Engineer: The target is the molybdopterin synthase sulfur carrier subunit from Gammaproteobacteria: MITVLFFAKYRELLGTEQLQLEAESFSSVRDIAQHLSQQGSEWHSIFEQANTMVAVNQKMAKLDSPIQDGDELAFFPPVTGG

The starting antibody Fv is: VH: QVQLVQSGAEVKKPGSSVKVSCKASGYSSEVAIIHWVRQAPGQGLEWIGYIFPAVGYIEYNQKFKDKATITADESTNTAYMELSSLRSEDTAVYYCARIGKKSSYWGQGTLVTVSS VL: DIQMTQSPSTLSASVGDRVTITCSASSSVSSLHWYQQKPGKAPKLLIYTTSKLASGVPARFSGSGSGTEFTLTISSLQPDDFATYYCHQNYGLRLTFGQGTKVEVK

Backbone model:
Amino acid sequence: MITVLFFAKYRELLGTEQLQLEAESFSSVRDIAQHLSQQGSEWHSIFEQANTMVAVNQKMAKLDSPIQDGDELAFFPPVTGG
Amino acid sequence: QVQLVQSGAEVKKPGSSVKVSCKASGYSSEVAIIHWVRQAPGQGLEWIGYIFPAVGYIEYNQKFKDKATITADESTNTAYMELSSLRSEDTAVYYCARIGKKSSYWGQGTLVTVSS
Amino acid sequence: DIQMTQSPSTLSASVGDRVTITCSASSSVSSLHWYQQKPGKAPKLLIYTTSKLASGVPARFSGSGSGTEFTLTISSLQPDDFATYYCHQNYGLRLTFGQGTKVEVK
């Protein structure tokens, strides 16, 4: 299983803070992002933005980063005006 | 390999505060999520909260939201936890940790003793 | 918040014994982790994702379970295994620990 986490405004927009996905269906962050973007308009809007950040196992990652069973992804917006 | 080095033991009076530091080394280019966990003498582990410095996101256990303040300095790879209004029941070993799904790295612990 | 309850709280055993520790969650969790802690030391990850051994953990340790019920088993207790064991789960990045199970010499 792959765990996908959402933070900040993404957590609020989607109404969930995590999902579990079957690892066999995905080989890269891009595969996961494409799958999630098909879940609805709010999901699509998050993954259409070029500045959405992703981490894999607490390391900054990119869309072509590989995914393995047991991996944990985090999707989050860029640093807010804080 | 990651190492987390915490500041030394503290002896404090009731009503005072303490700030514990946790410096990460071993690989400095990675974004770290740092958890804080305490263990009172003879007791189990209690999660206090975490900080995700890259996003500036912090989450606390409700029990500790008015007791602990977690911060980080990314330029020094150091996380901090300040405990306020100390009471004798705050006497514990305080750990910082990076807790992932496949691995975990823990600091050596910082004993905070609160006594009159 | 999910509550984690371990059983037993203390277990007396001899070298060579089969040891079983259970962890019950107040609601369903997708996976559970086990930590080992010796006196004066930080906890050490033992089992991750219910059943997978962390690096360097001997094969005598195993984990199983799903939903709300999880088990840590030591097939043949060794002197190095007298310690306190904690189950642990994370929901997102929020952590919950069981109260611990102390395994001590009989």
């Amino acid at each position: 299983m792959i765990t996908v986490l959402f933070f900040a405004k993404y957590r609020e927009l989607l109404g969930t803070e995590q999902l579990q996905l079957e690892a066999e269906s995905f080989s890269s962050v891009r595969d996961i992002a494409q799958h999630l973007s098909q879940q609805g308009s709010e999901w699509h809007s998050i993954f259409e933005q070029a500045n959405t950040m992703v981490a894999v196992n607490q390391k900054m990652a990119k869309l072509d980063s590989p995914i393995q069973d047991g991996d944990e992804l985090a999707f989050f917006p860029p640093v807010t005006g804080g | 390999q990651v190492q987390l080095v915490q500041s030394g033991a503290e002896v404090k009076k009731p009503g005072s505060s303490v700030k514990v530091s946790c410096k990460a080394s071993g690989y400095s280019s990675e974004v770290a999520i740092i958890h804080w966990v305490r263990q009172a003498p003879g007791q189990g582990l209690e999660w206090i909260g975490y900080i995700f410095p890259a996003v500036g996101y912090i989450e606390y256990n409700q029990k500790f939201k008015d007791k602990a303040t977690i911060t980080a300095d990314e330029s020094t790879n150091t996380a901090y936890m300040e405990l306020s209004s100390l009471r004798s029941e705050d006497t514990a070993v305080y750990y910082c940790a990076r807790i992932g799904k496949k691995s975990s790295y823990w600091g050596q612990g910082t004993l905070v003793t609160v006594s009159s | 918040d999910i509550q984690m309850t371990q059983s037993p709280s203390t277990l007396s055993a001899s070298v060579g014994d089969r040891v079983t520790i259970t962890c019950s969650a107040s609601s369903s969790v997708s996976s559970l982790h086990w930590y080992q802690q010796k006196p004066g030391k930080a906890p050490k990850l033992l089992i991750y994702t219910t059943s997978k051994l962390a690096s360097g953990v001997p094969a005598r340790f195993s984990g199983s379970g799903s939903g709300t019920e999880f088990t840590l088993t030591i097939s043949s207790l060794q002197p190095d295994d007298f310690a306190t064991y904690y189950c642990h789960q994370n929901y997102g990045l929020r952590l919950t620990f069981g109260q611990g199970t102390k395994v001590e010499v009989k």

Where is the site?

Analyst: It spans target strand residues including Thr3, Phe7, Gln18, Glu72 and Phe76, helical Arg11, and loop residues including Glu17, Gln58 and Asp69. Numbering is sequential along each chain, and binder residues are labelled heavy or light. All structures and outcomes here are model predictions, untested by experiment.

Engineer: Say we put aspartate in place of heavy Glu30. Gain, loss, or no real change in predicted binding?

Analyst: A predicted loss. The mutation shortens the side chain and keeps its charge, but neither version has a reliable pose, so contacts offer no explanation.

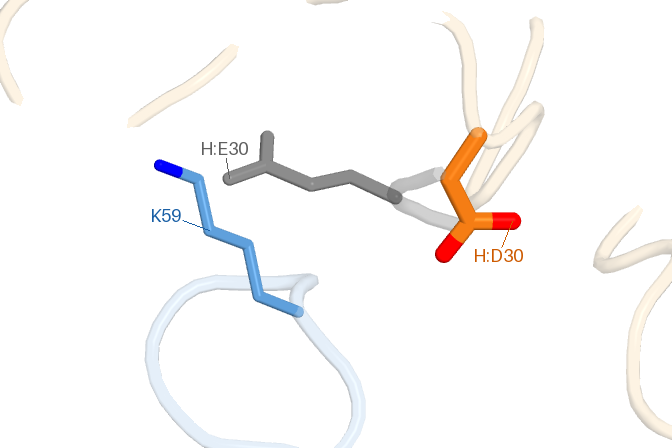
Aspartate in place of heavy Glu30 near target Lys59, with the old side chain gray, the new one orange and target residues blue. In every panel, a dashed line is a polar contact in that particular model; the text goes by what most predictions agree on, which may be fewer bonds.

Engineer: Would isoleucine in place of heavy Val55 hurt the modelled grip?

Analyst: No, it is predicted to improve it. A credible pose now emerges, with heavy Ile55 against target Phe7 and Phe76. The extra carbon plausibly helps cover that hydrophobic pair. This becomes the parent sequence.

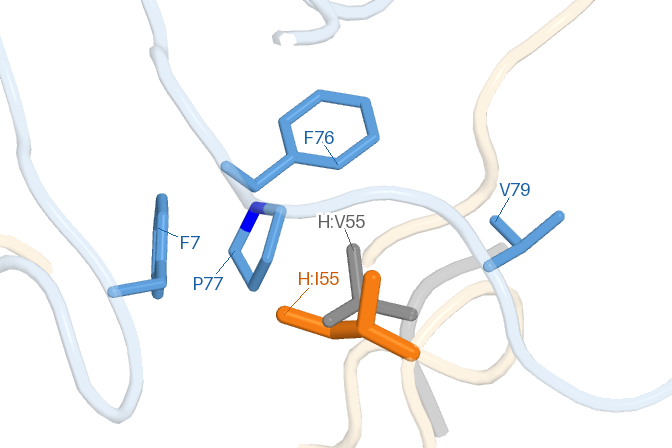
Isoleucine in place of heavy Val55, with target Phe7, Phe76, Pro77 and Val79.

Engineer: Does glycine in place of heavy Ile33 disrupt the predicted association?

Analyst: Yes, the modelled association is severely disrupted. The isoleucine only grazes target Phe7 and Gln58, yet without it no dependable pose remains. It may support the surrounding binding loops.

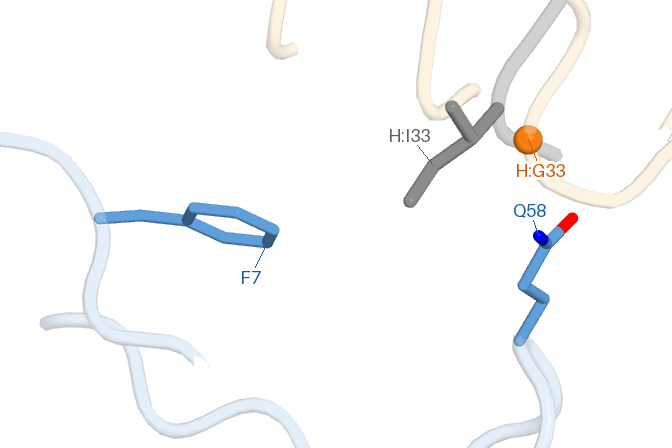
Glycine in place of heavy Ile33, with target Phe7 and Gln58.

Engineer: Is glutamine in place of heavy Val31, with tryptophan in place of heavy Phe52, deleterious?

Analyst: No, the pair is predicted to be neutral. Glutamine gives up the valine's contacts with target Gln58 and Met60, and heavy Arg98 loses its hydrogen bond to Gln58. Tryptophan keeps target Phe7 and trades Phe76 for Ala55, Gln58 and Ala74. These shifts may cancel.

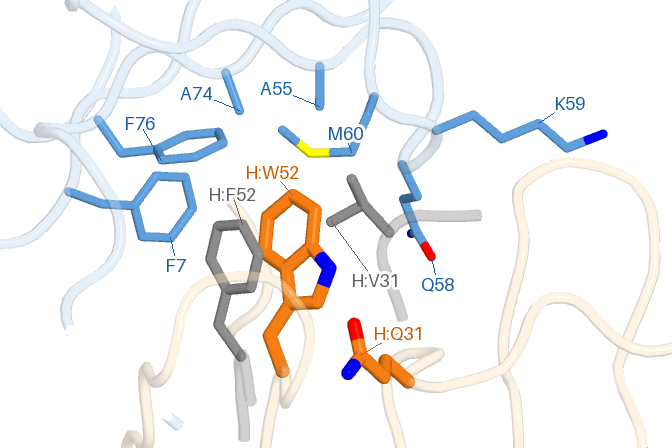
Glutamine in place of heavy Val31 and tryptophan in place of heavy Phe52, with target Phe7, Ala55, Gln58, Met60 and Phe76.

Engineer: Does asparagine in place of heavy Lys101 outperform the parent sequence?

Analyst: Yes, it is predicted to bind better. Lysine simply rests against target Glu72. Asparagine keeps that contact and hydrogen-bonds to target Thr3 and the Gly70 backbone, suggesting a short amide fits this polar spot. Light Arg94 also gains a salt bridge to target Glu17. The mutation is carried forward.

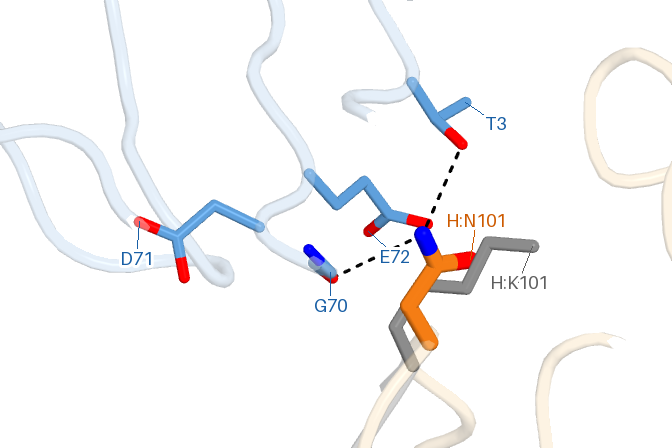
Asparagine in place of heavy Lys101, with target Thr3, Gly70, Asp71 and Glu72.

Engineer: Tell me if methionine in place of heavy Tyr57 compromises binding in the model.

Analyst: Yes, predicted binding is compromised. Methionine still touches target Phe7 and Ala8 but lacks tyrosine's hydrogen bond to Arg11. Heavy Tyr50 also leaves Phe7, and heavy Ile33 loses a backbone bond to target Gln58, so the cost may be distributed.

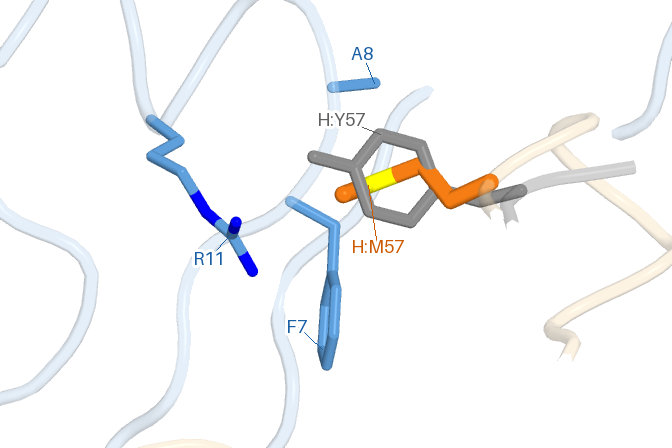
Methionine in place of heavy Tyr57, with target Phe7, Ala8 and Arg11.

Engineer: Say we try isoleucine in place of heavy Val31. Gain, loss, or no real change?

Analyst: No real change is predicted. Both branched side chains contact target Ala55, Gln58, Met60 and Phe76. Isoleucine drops Lys59 and makes a backbone hydrogen bond to Gln58, while heavy Ile33 loses its own, apparently an even trade.

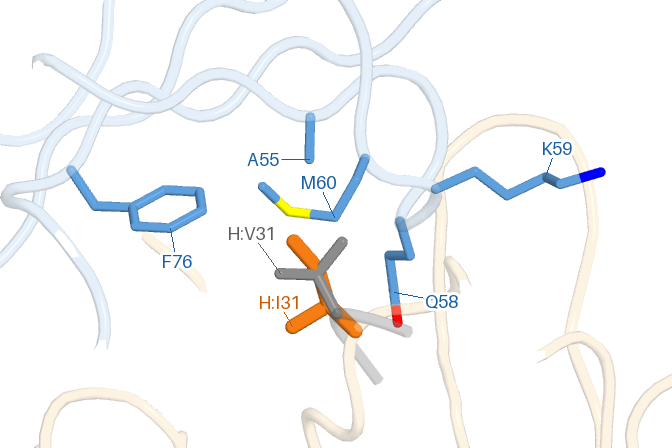
Isoleucine in place of heavy Val31, with target Ala55, Gln58, Lys59, Met60 and Phe76.

Engineer: Would serine in place of heavy Tyr27, with lysine in place of light Arg94, hurt the modelled grip?

Analyst: No, binding is expected to hold steady. Neither residue at heavy 27 makes lasting target contact. Lysine, like arginine, forms a salt bridge with target Glu17 while lying near the positive Arg11.

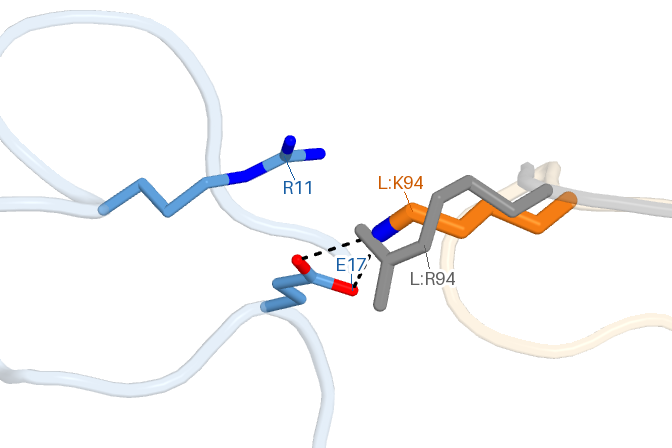
Lysine in place of light Arg94, with target Arg11 and Glu17.

Engineer: Does tryptophan in place of heavy Phe52, by itself, disrupt association?

Analyst: Yes, predicted association weakens. It retains target Phe7 and Phe76 and adds Ala55 and Ala74, but heavy Tyr50 comes off Phe7 and heavy Arg98 stops leaning on target Gln58. The larger ring may crowd its neighbours here, although the earlier double variant tolerates it.

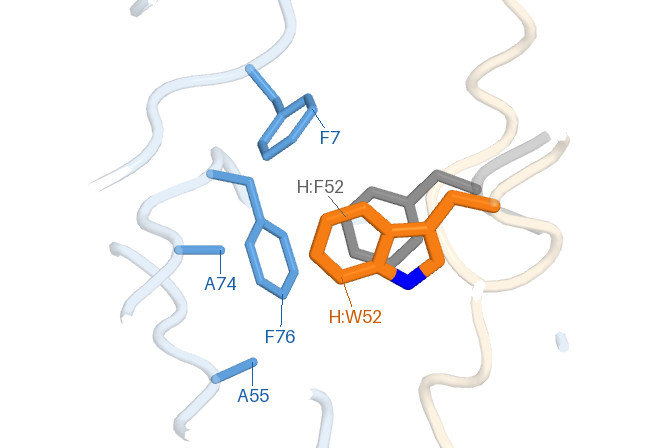
Tryptophan in place of heavy Phe52, with target Phe7, Ala55, Ala74 and Phe76.

Engineer: Is threonine in place of light Arg94 deleterious?

Analyst: Yes, it is predicted to be deleterious. Short, uncharged threonine has no stable target contact. Losing the salt bridge to target Glu17 seems to outweigh any relief from repulsion by Arg11.

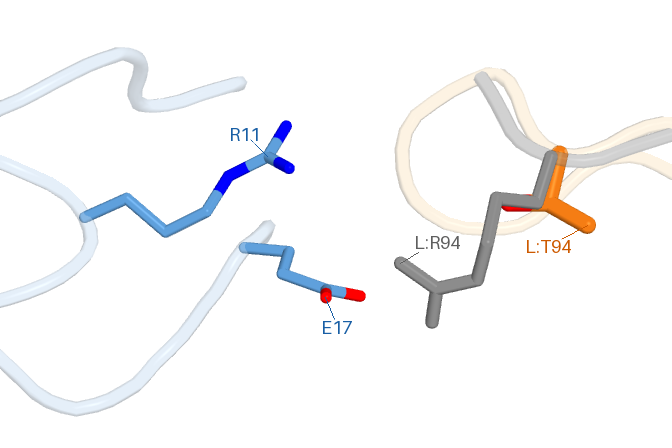
Threonine in place of light Arg94, with target Arg11 and Glu17.

Engineer: Does serine in place of heavy Tyr27, with asparagine in place of heavy Tyr57, outperform the parent sequence?

Analyst: No, they perform alike in the predictions. Heavy 27 still has no steady contact, and asparagine merely brushes target Phe7 and Arg11, giving up tyrosine's packing and hydrogen bond. The contacts don't explain this tolerance, but tyrosine appears replaceable in this combination.

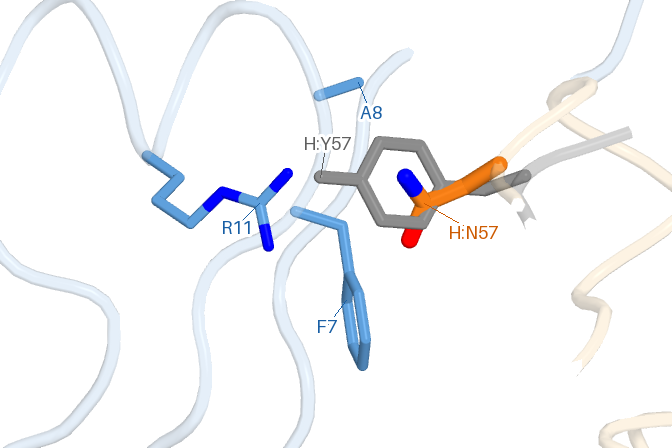
Asparagine in place of heavy Tyr57, with target Phe7, Ala8 and Arg11.

Engineer: Tell me if phenylalanine in place of heavy Tyr57, with glycine in place of heavy Ile99, compromises binding.

Analyst: Yes, computed binding is compromised. Phenylalanine lies against target Phe7 and Arg11 without the hydrogen bond. Glycine keeps the backbone bond to target Gln58, but neighbouring heavy Arg98 loses its hold there, perhaps through added loop flexibility. Either mutation could be responsible.

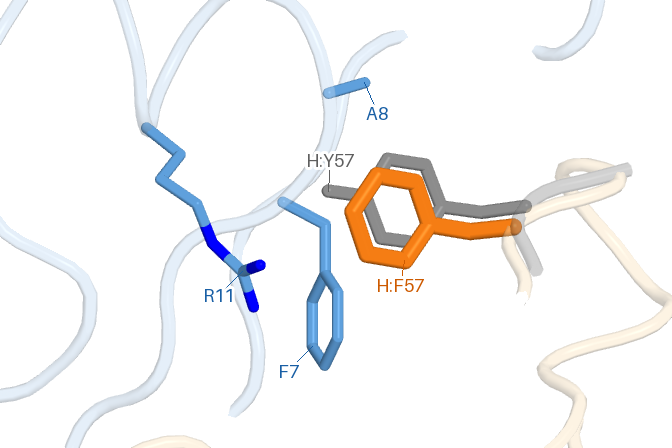
Phenylalanine in place of heavy Tyr57, with target Phe7, Ala8 and Arg11.

Engineer: Say we put glutamine in place of light Gly92. Gain, loss, or no real change?

Analyst: No real change in modelled binding. The backbone bond to target Gln18 survives, while the one to Arg11 goes. Glutamine touches and hydrogen-bonds to target Glu17, but light Arg94 loses its salt bridge there, so one partner seemingly replaces another.

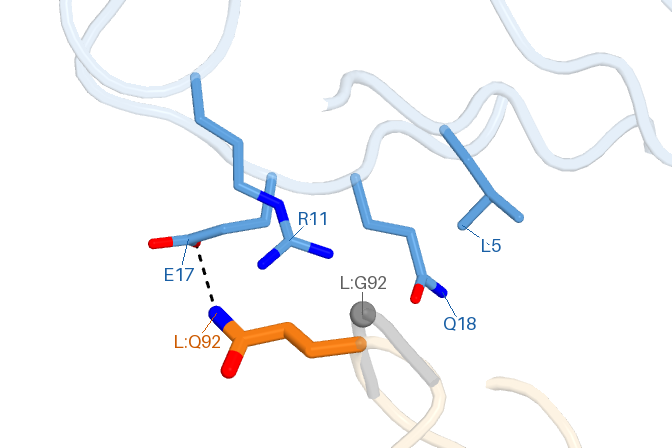
Glutamine in place of light Gly92, with target Leu5, Arg11, Glu17 and Gln18.

Engineer: Would aspartate in place of heavy Glu30, with alanine in place of light Gly92, hurt the modelled grip?

Analyst: No, the pair is predicted to improve it. Alanine loses the backbone bond to target Arg11, keeps the one to Gln18, and nestles against Glu17 without displacing light Arg94. Aspartate only skims target Gln58 and Lys59, where glutamate rests on Lys59. Alanine's fit is a plausible contributor, but no variant isolates it. Both mutations join the parent sequence.

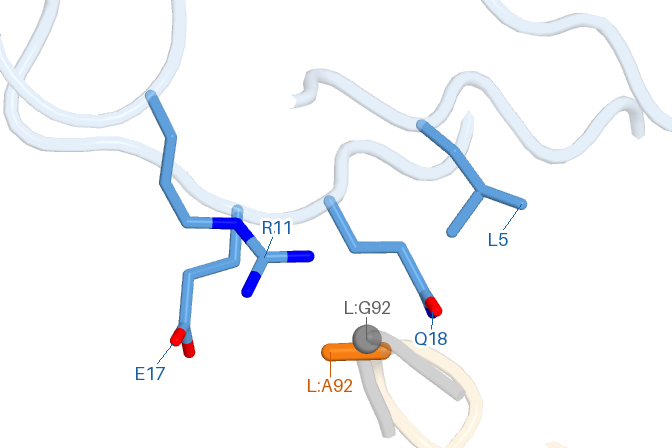
Alanine in place of light Gly92, with target Leu5, Arg11, Glu17 and Gln18.

Engineer: Does asparagine in place of light Ser31 disrupt association?

Analyst: No, predicted association is essentially unaffected. Serine has no persistent contact, whereas asparagine hydrogen-bonds to target Thr3 and Gln20. Those bonds may only replace ones to water.

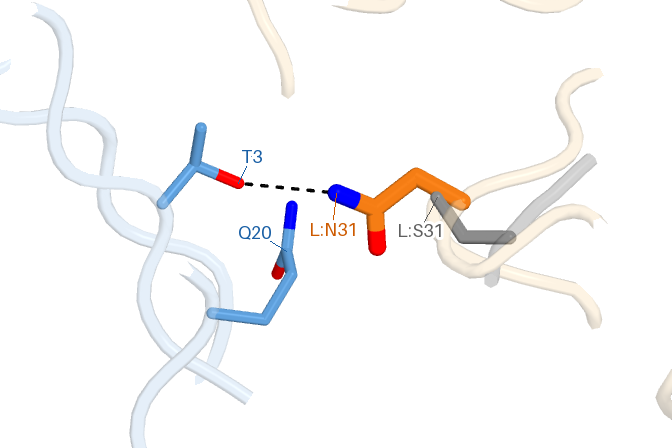
Asparagine in place of light Ser31, with target Thr3 and Gln20.

Engineer: Is glutamate in place of heavy Ile33 deleterious?

Analyst: Yes, strongly deleterious in the predictions. Isoleucine bonds to target Gln58 through its backbone, while glutamate leaves no trustworthy pose. Together with glycine, this suggests the position needs hydrophobic bulk.

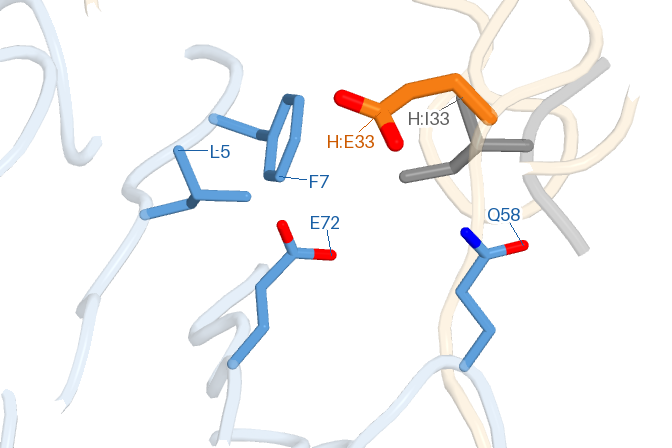
Glutamate in place of heavy Ile33, laid onto the parent sequence's pose, with target Leu5, Phe7, Gln58 and Glu72.

Engineer: Does isoleucine in place of heavy Val31, with histidine in place of light Arg94, outperform the parent sequence?

Analyst: No, it is predicted to underperform. Isoleucine keeps most of valine's contacts, and heavy Asp30 gains a salt bridge to target Lys59. However, heavy Ile33 loses its bond to target Gln58, and histidine loses the bridge to target Glu17. Histidine is the likelier cause, since isoleucine alone is neutral in an earlier parent sequence.

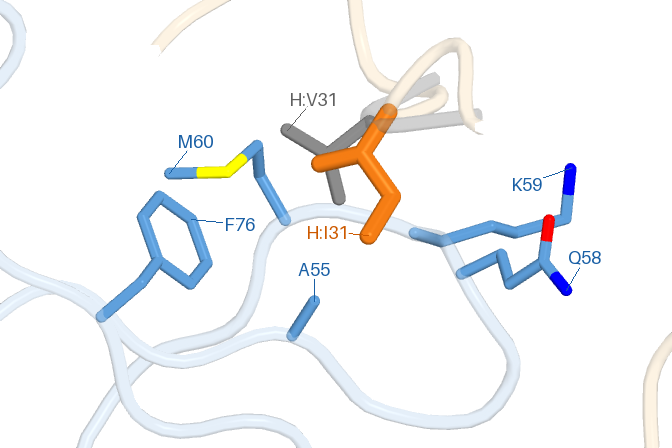
Isoleucine in place of heavy Val31, with target Ala55, Gln58, Lys59, Met60 and Phe76.

Engineer: Which design comes out best?

Analyst: The one with heavy Asp30, Ile55 and Asn101 and light Ala92. It has a confidently modelled interface and is predicted to bind far better than the start: VH: QVQLVQSGAEVKKPGSSVKVSCKASGYSSDVAIIHWVRQAPGQGLEWIGYIFPAIGYIEYNQKFKDKATITADESTNTAYMELSSLRSEDTAVYYCARIGNKSSYWGQGTLVTVSS VL: DIQMTQSPSTLSASVGDRVTITCSASSSVSSLHWYQQKPGKAPKLLIYTTSKLASGVPARFSGSGSGTEFTLTISSLQPDDFATYYCHQNYALRLTFGQGTKVEVK

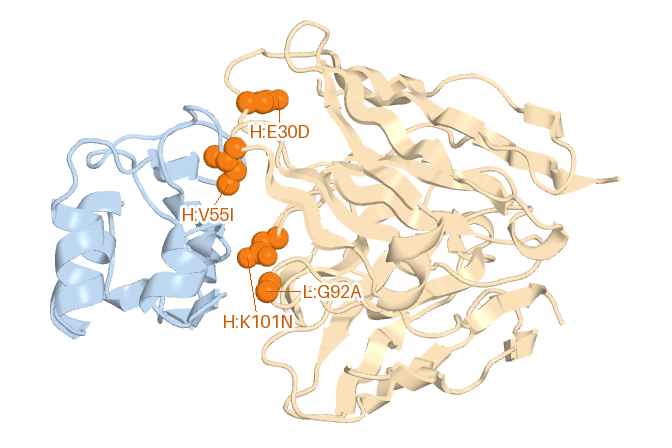
The final complex, with the target pale blue, the binder pale orange and side chains that differ from the start as orange spheres.

Engineer: What does this target want from a binder?

Analyst: The predictions favor hydrophobic cover for target Phe7 and Phe76: heavy Phe52 and Ile55 meet both, while heavy Tyr50, heavy Tyr57 and light Leu93 meet Phe7. Target Gln58 takes hydrogen bonds from heavy Arg98 and the backbones of heavy Val31, Ile33 and Ile99.

At the polar margins, they favor a short amide at heavy 101, a long positive side chain at light 94 for target Glu17, and small alanine at light 92, as tried alongside heavy Asp30. Further salt bridges, never varied, join heavy Glu59 to target Arg11, heavy Lys102 to target Asp71, and light Lys52 to target Asp69.

Above all, the predictions argue against glycine or glutamate at heavy 33. They also disfavor tryptophan alone at heavy 52, methionine at heavy 57, and leaving target Glu17 without a polar partner.